The target is the Immunity repressor.

Target sequence: MGKRKIQDEQEVIRWFEEGRTYAWMIDEYKRKYNIETVPSMWGNFRRRRGLDRRIVRDDELIPWFVKEEHRWAYPLAMLRAEARRRAGKELTETDTSRLANWLEMLKEENAVVHYDPDTEEGFFYVPRQEGDDDLIHNPEHKTTPRPNADR

Starting minibinder sequence: MKKEFKISEEKVKELVNSKEVQEKIEELFNSEKKLTLKFMFEDEEKVANYAVKLLKEKYEISKENMEKLFNMLYDILEKIFLEAYEERLKQ

Predicted complex (target, then binder):
């Protein structure tokens, strides 16, 4: 029933892990996919997958499973701040200024954020390449050939 | 064993202004490397990590407070590093 509307199940799993509300998910699906949804659809998804609601975090722009030792990295904090800004949430004056300077750096370097869990640093700024998504380098799509990775 | 660090703007400023952290900042400013925004942000993160390492020698810091601590450190350090970066560009 509700499965026919879900566009990306891993995305929704992340939303539940982030503690997003059903109201937020409904608005996001309308914004992102132009799909109208109802709270019961999201509740059914949560129950079928055994997901707990979590404290909300602004991880919308963070596609990686980030190891505990890399969790406090500056790029991760900035991706969360940008996600908050895009979601229409208020930012502090400090976060607004930091984010602006950080985004200017990415534009000046023509760079995106890369995450490699097998390194001590974890996060890197790398030159933008074909197939990069928004602010991030997506190594899964580049390192694992999949028929529709670029679609 | 260790006491939980009570985060406040004053305590975080004291940490940044400590001798150890200030010496780390000066070390990075005096290193020979290209003057770019990328290196500025990388150095800022190195100082934040160092400051937290020093703090964890004396205190426990919860997961929730760790995030708050890093955000406060980055607020202070970015101002310091951005001002230094802009000043060096004028030379």
């Amino acid at each position: 029933m509700g499965k026919r509307k879900i566009q990306d199940e891993q995305e929704v799993i992340r939303w539940f892990e982030e503690g997003r509300t059903y109201a937020w998910m409904i608005d996001e699906y309308k914004r992102k996919y132009n799909i109208e949804t109802v709270p019961s659809m999201w509740g059914n998804f949560r129950r079928r997958r055994g997901l707990d609601r979590r404290i909300v975090r602004d991880d919308e722009l963070i596609p990686w499973f980030v190891k505990e030792e890399h969790r406090w990295a500056y790029p991760l904090a900035m991706l969360r701040a940008e996600a908050r800004r895009r979601a229409g949430k208020e930012l502090t004056e400090t976060d607004t200024s930091r984010l602006a300077n950080w985004l200017e750096m990415l534009k000046e370097e023509n760079a995106v954020v890369h995450y490699d869990p097998d390194t001590e640093e974890g996060f890197f700024y790398v030159p933008r390449q074909e197939g990069d998504d928004d602010l991030i380098h997506n190594p899964e799509h580049k390192t694992t050939p999949r028929p529709n990775a670029d679609r | 064993m260790k006491k939980e660090f009570k985060i406040s703007e004053e305590k975080v400023k004291e940490l940044v202004n400590s001798k150890e952290v200030q010496e780390k900042i000066e070390e990075l400013f005096n290193s020979e490397k290209k003057l770019t925004l990328k290196f500025m942000f990388e150095d800022e993160e190195k100082v934040a990590n160092y400051a937290v390492k020093l703090l964890k020698e004396k205190y426990e810091i919860s997961k929730e407070n760790m995030e708050k601590l890093f955000n406060m450190l980055y607020d202070i350090l970015e101002k310091i590093f951005l001002e230094a970066y802009e000043e060096r560009l004028k030379q």

All structures and binding effects here are predicted by computer, not measured.

Computationally, the binder carrying F to W at position 41 binds less well than its parent sequence (the best design so far, here the starting one), so F41 stays. From the binder's third helix, F41 rests against target Y74, N101, W102 and M105. The variant cannot be placed reliably on the target, perhaps because tryptophan is too bulky for this site.

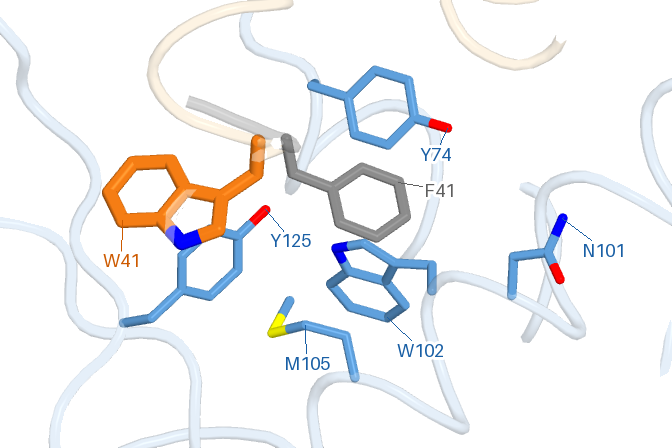
F (gray) to W (orange) at position 41, overlaid on the parent pose, with target Y74, W102 and M105 in blue. Throughout, dashed lines are the polar contacts of just the one model drawn; some don't hold up in repeat predictions, and the text doesn't count them.

The predicted effect of E to R at position 67 on target engagement is negligible, and the parent sequence is kept. Both side chains reach from the fourth helix to target W72, which suggests that their hydrocarbon stems matter more than their charges.

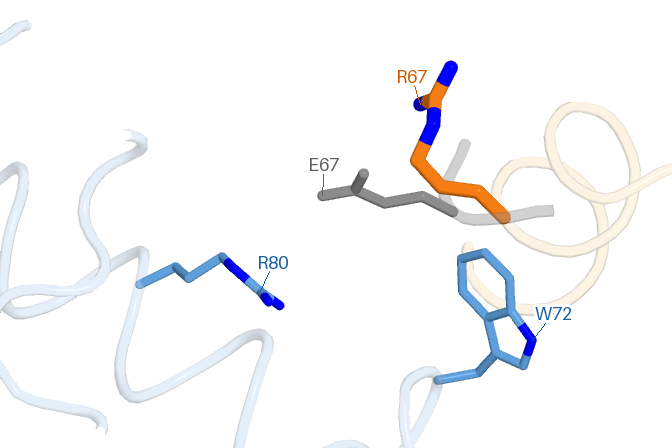
E to R at position 67, with target W72 and R80.

If the binder takes on Y to W at position 74, its engagement will likely be enhanced, so the mutation is carried forward. This fourth-helix tyrosine lies against target Y74 and R98 and hydrogen-bonds to the target backbone at W72 and Y74. Tryptophan gives up those bonds but also reaches target A77, and a shifted pose brings binder E42 against target Y125. The broader ring may more than repay the lost bonds.

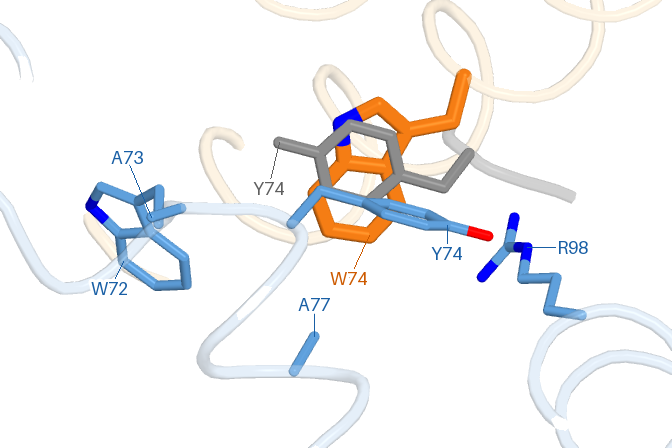
Y to W at position 74, with target Y74, A77 and R98.

The K to D mutation at position 63 greatly enhances predicted affinity and joins the parent sequence. Lysine, on the fourth helix, holds a positive charge near target R71. Aspartate forms a salt bridge with that arginine and still touches target W72. Turning repulsion into attraction probably explains the gain.

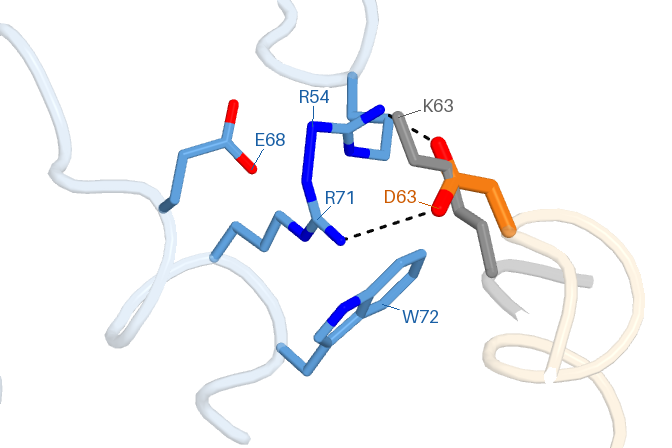
K to D at position 63, with target R71 and W72.

Computationally, the variant carrying K to L at position 38, E to L at position 42 and E to D at position 45 binds far less well than the parent sequence and is dropped. The original third-helix residues contact target Y74, M105, E109 and Y125. The variant docks differently, with binder L42 on target V66 and binder D45 paired with target R57. No single mutation can be blamed.

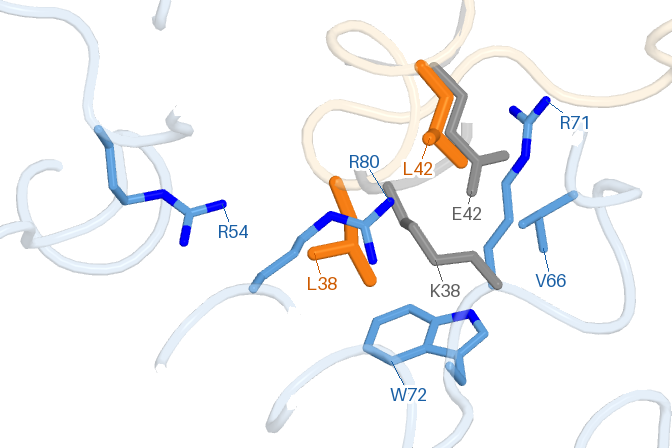
K to L at position 38 and E to L at position 42, parent overlaid on the new pose, with target R54, V66 and R71.

The predicted effect of M to L at position 66 is sharply reduced engagement, so M66 stays. Either residue touches target W72 from the fourth helix, but binder D63 loses its contact with that ring in the variant. Branched leucine may fit less well than flexible methionine, though the contacts hardly explain so large a loss.

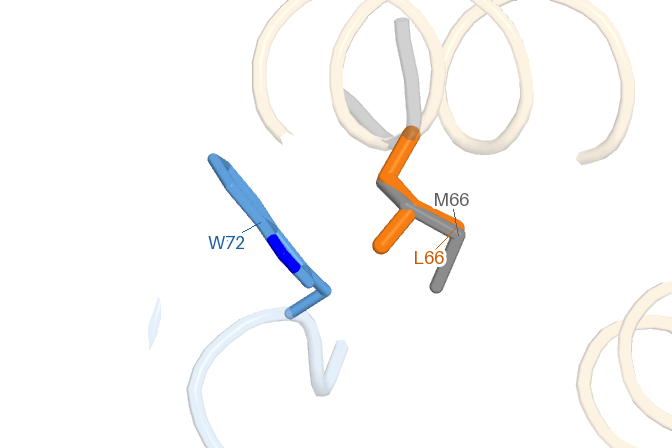
M to L at position 66, parent overlaid on the new pose, with target W72.

If the binder takes on L to R at position 37, engagement will likely improve, and this variant becomes the parent sequence. Like leucine, the third-helix arginine lies against target M105. It also reaches target E104, hydrogen-bonds to the backbone of target N101 and forms a salt bridge with target E108. A long, positive side chain seems to suit this acidic helix.

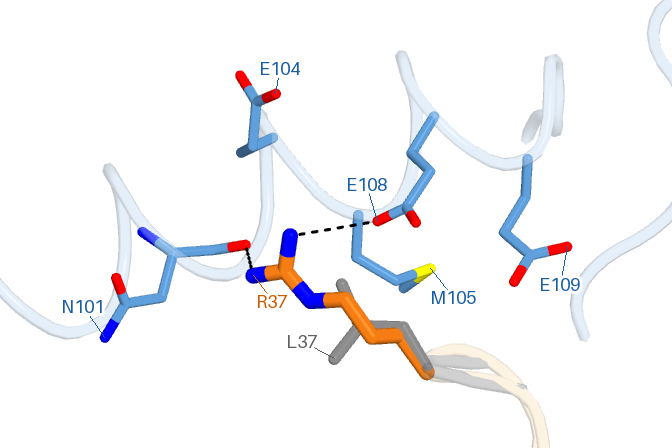
L to R at position 37, with target E104, M105 and E108.

The R to K mutation at position 37 is about neutral for predicted affinity, so R37 remains. Lysine retains target M105 and the salt bridge to E108 while losing N101 and E104, suggesting that the first two contacts matter most.

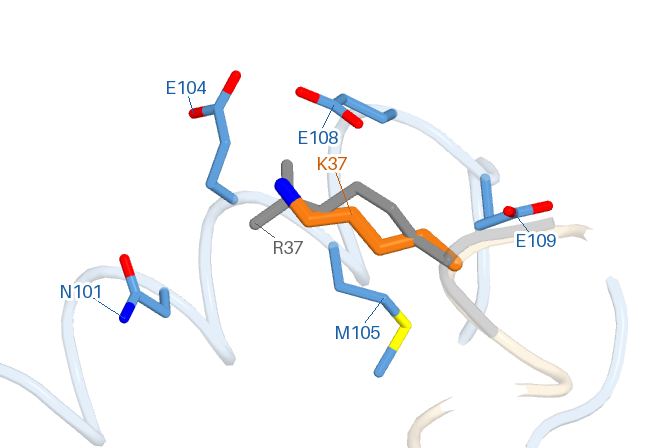
R to K at position 37, with target M105 and E108.

Computationally, the binder carrying W to S at position 74 binds far less well than the parent sequence, which keeps W74. Serine loses target A77 and only grazes target Y74 and R98, while binder R37 and K38 each lose a hydrogen bond. The site appears to need a large ring.

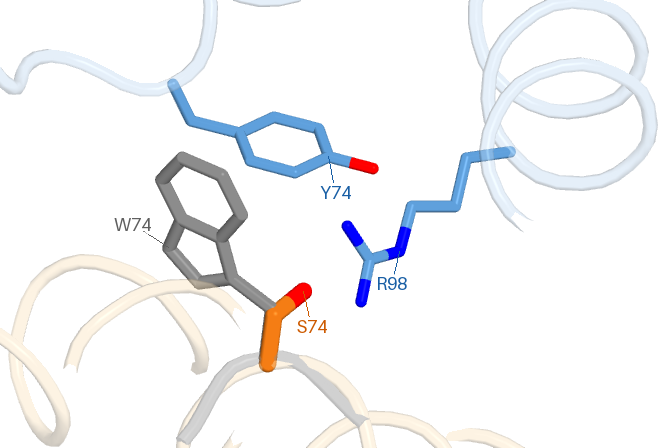
W to S at position 74, parent overlaid on the new pose, with target Y74 and R98.

With F to M at position 41, predicted engagement is comparable to that of the parent sequence, and F41 is retained. Methionine keeps target W102 and M105 and trades target Y74 for N101. A flexible hydrophobic chain can apparently stand in for the ring.

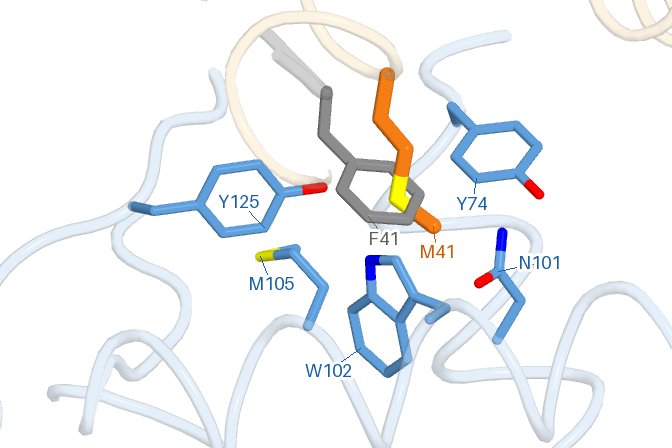
F to M at position 41, with target N101, W102 and M105.

If the binder takes on K to I at position 38, F to Y at position 41 and E to G at position 45, engagement will likely be preserved. None is carried forward. Tyrosine keeps phenylalanine's partners, isoleucine meets target E109, A111 and Y125, and glycine forfeits the hydrogen bond to the backbone of target Y74. Gains and losses may cancel.

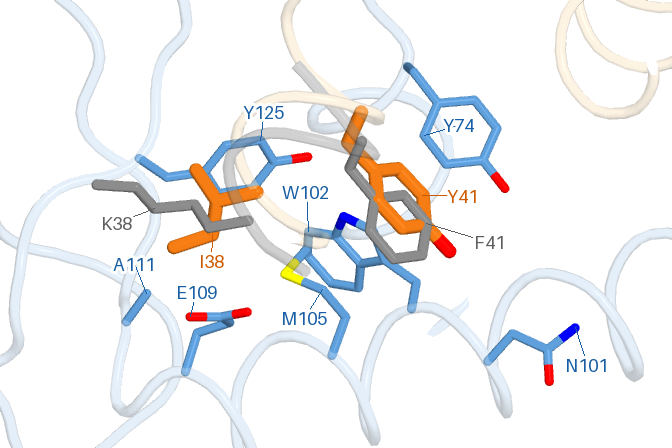
F to Y at position 41 and K to I at position 38, with target W102, E109 and Y125.

Together, E to S at position 45, M to V at position 66 and D to E at position 75 reduce predicted affinity and are discarded. Serine only brushes target Y74, while valine still touches target W72. On the fourth helix, the salt bridge to target R98 passes from binder D75 to E78. The individual effects cannot be separated.

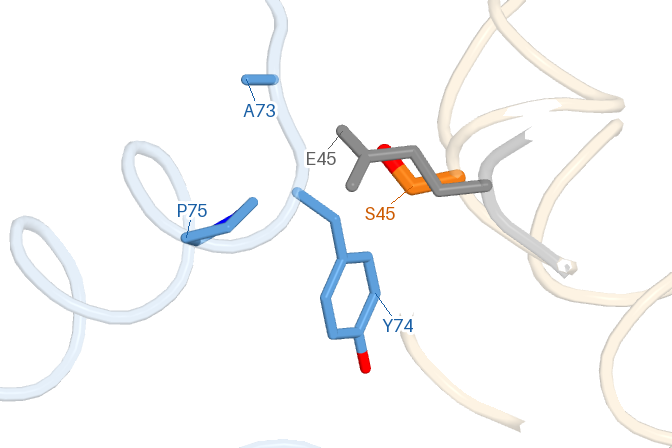
E to S at position 45, with target A73, Y74 and P75.

Computationally, the binder carrying E to Q at position 67 binds comparably to the parent sequence, which stands. Glutamine leans on target W72 as glutamate does, again suggesting that charge matters little here.

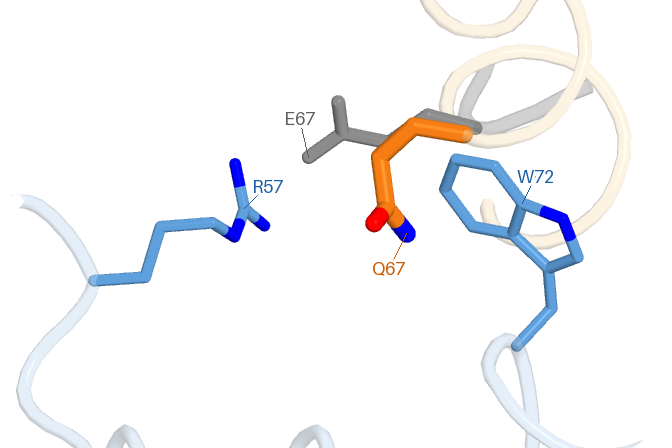
E to Q at position 67, with target R57 and W72.

The predicted effect of F to R at position 70 on engagement is minimal, so F70 stays. Arginine keeps this fourth-helix contact with target W72 and adds a hydrogen bond to its backbone, possibly offsetting the lost aromatic ring.

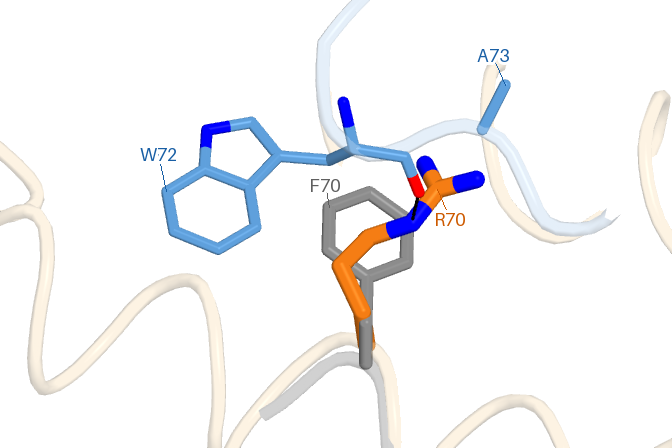
F to R at position 70, with target W72 and A73.

If the binder takes on R to D at position 37, engagement will likely be severely impaired, so R37 is kept. The variant has no dependable docking position. Short, negative aspartate cannot replace arginine's salt bridge and is probably repelled by target E104 and E108.

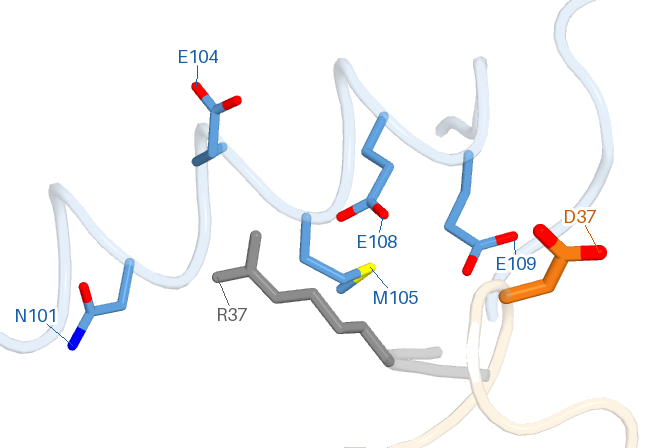
R to D at position 37, overlaid on the parent pose, with target E104 and E108.

Combined, F to L at position 29, F to Y at position 41 and E to R at position 67 enhance predicted affinity, and all are adopted. Position 29, in the binder's second helix, has no lasting target contact before or after. Binder Y41 and R67 keep their predecessors' partners, and binder E45 no longer rests against target Y74. These contacts do not explain the gain, and no mutation can take sole credit.

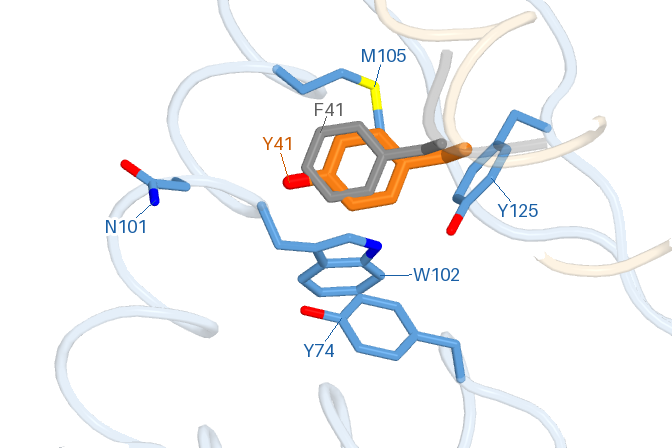
F to Y at position 41, with target Y74, W102 and M105.

This variant is the best overall and is predicted to bind far better than the starting design, through a confidently modelled interface. It carries L29, R37, Y41, D63, R67 and W74.

Final sequence: MKKEFKISEEKVKELVNSKEVQEKIEELLNSEKKLTRKFMYEDEEKVANYAVKLLKEKYEISDENMRKLFNMLWDILEKIFLEAYEERLKQ

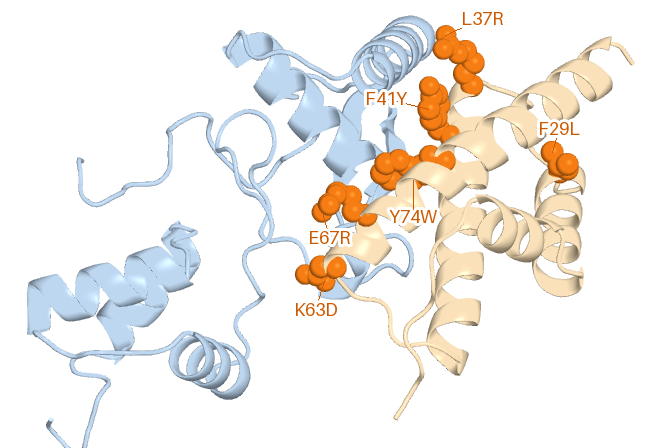
The final complex, target pale blue and binder pale orange, with side chains that differ from the start as orange spheres.

The predictions favor a binder whose third and fourth helices cover the target's hydrophobic residues and complement the charges around them. On the third helix, position 37 does best with arginine or lysine facing target E108. Position 41 suits phenylalanine, methionine or, judging from combined mutations, tyrosine against target W102 and M105.

On the fourth helix, the predictions favor aspartate at 63 opposite target R71, methionine at 66 against target W72, and tryptophan at 74 against target Y74 and A77. Binder positions 67 and 70 also touch target W72 but tolerate other long side chains. Binder K38, E42, E45 and D75 add polar contacts, although none is tested alone.

The predictions disfavor aspartate at binder position 37 and lysine at 63, where each faces its own charge. They also argue against tryptophan at 41, leucine at 66 and a small residue such as serine at 74.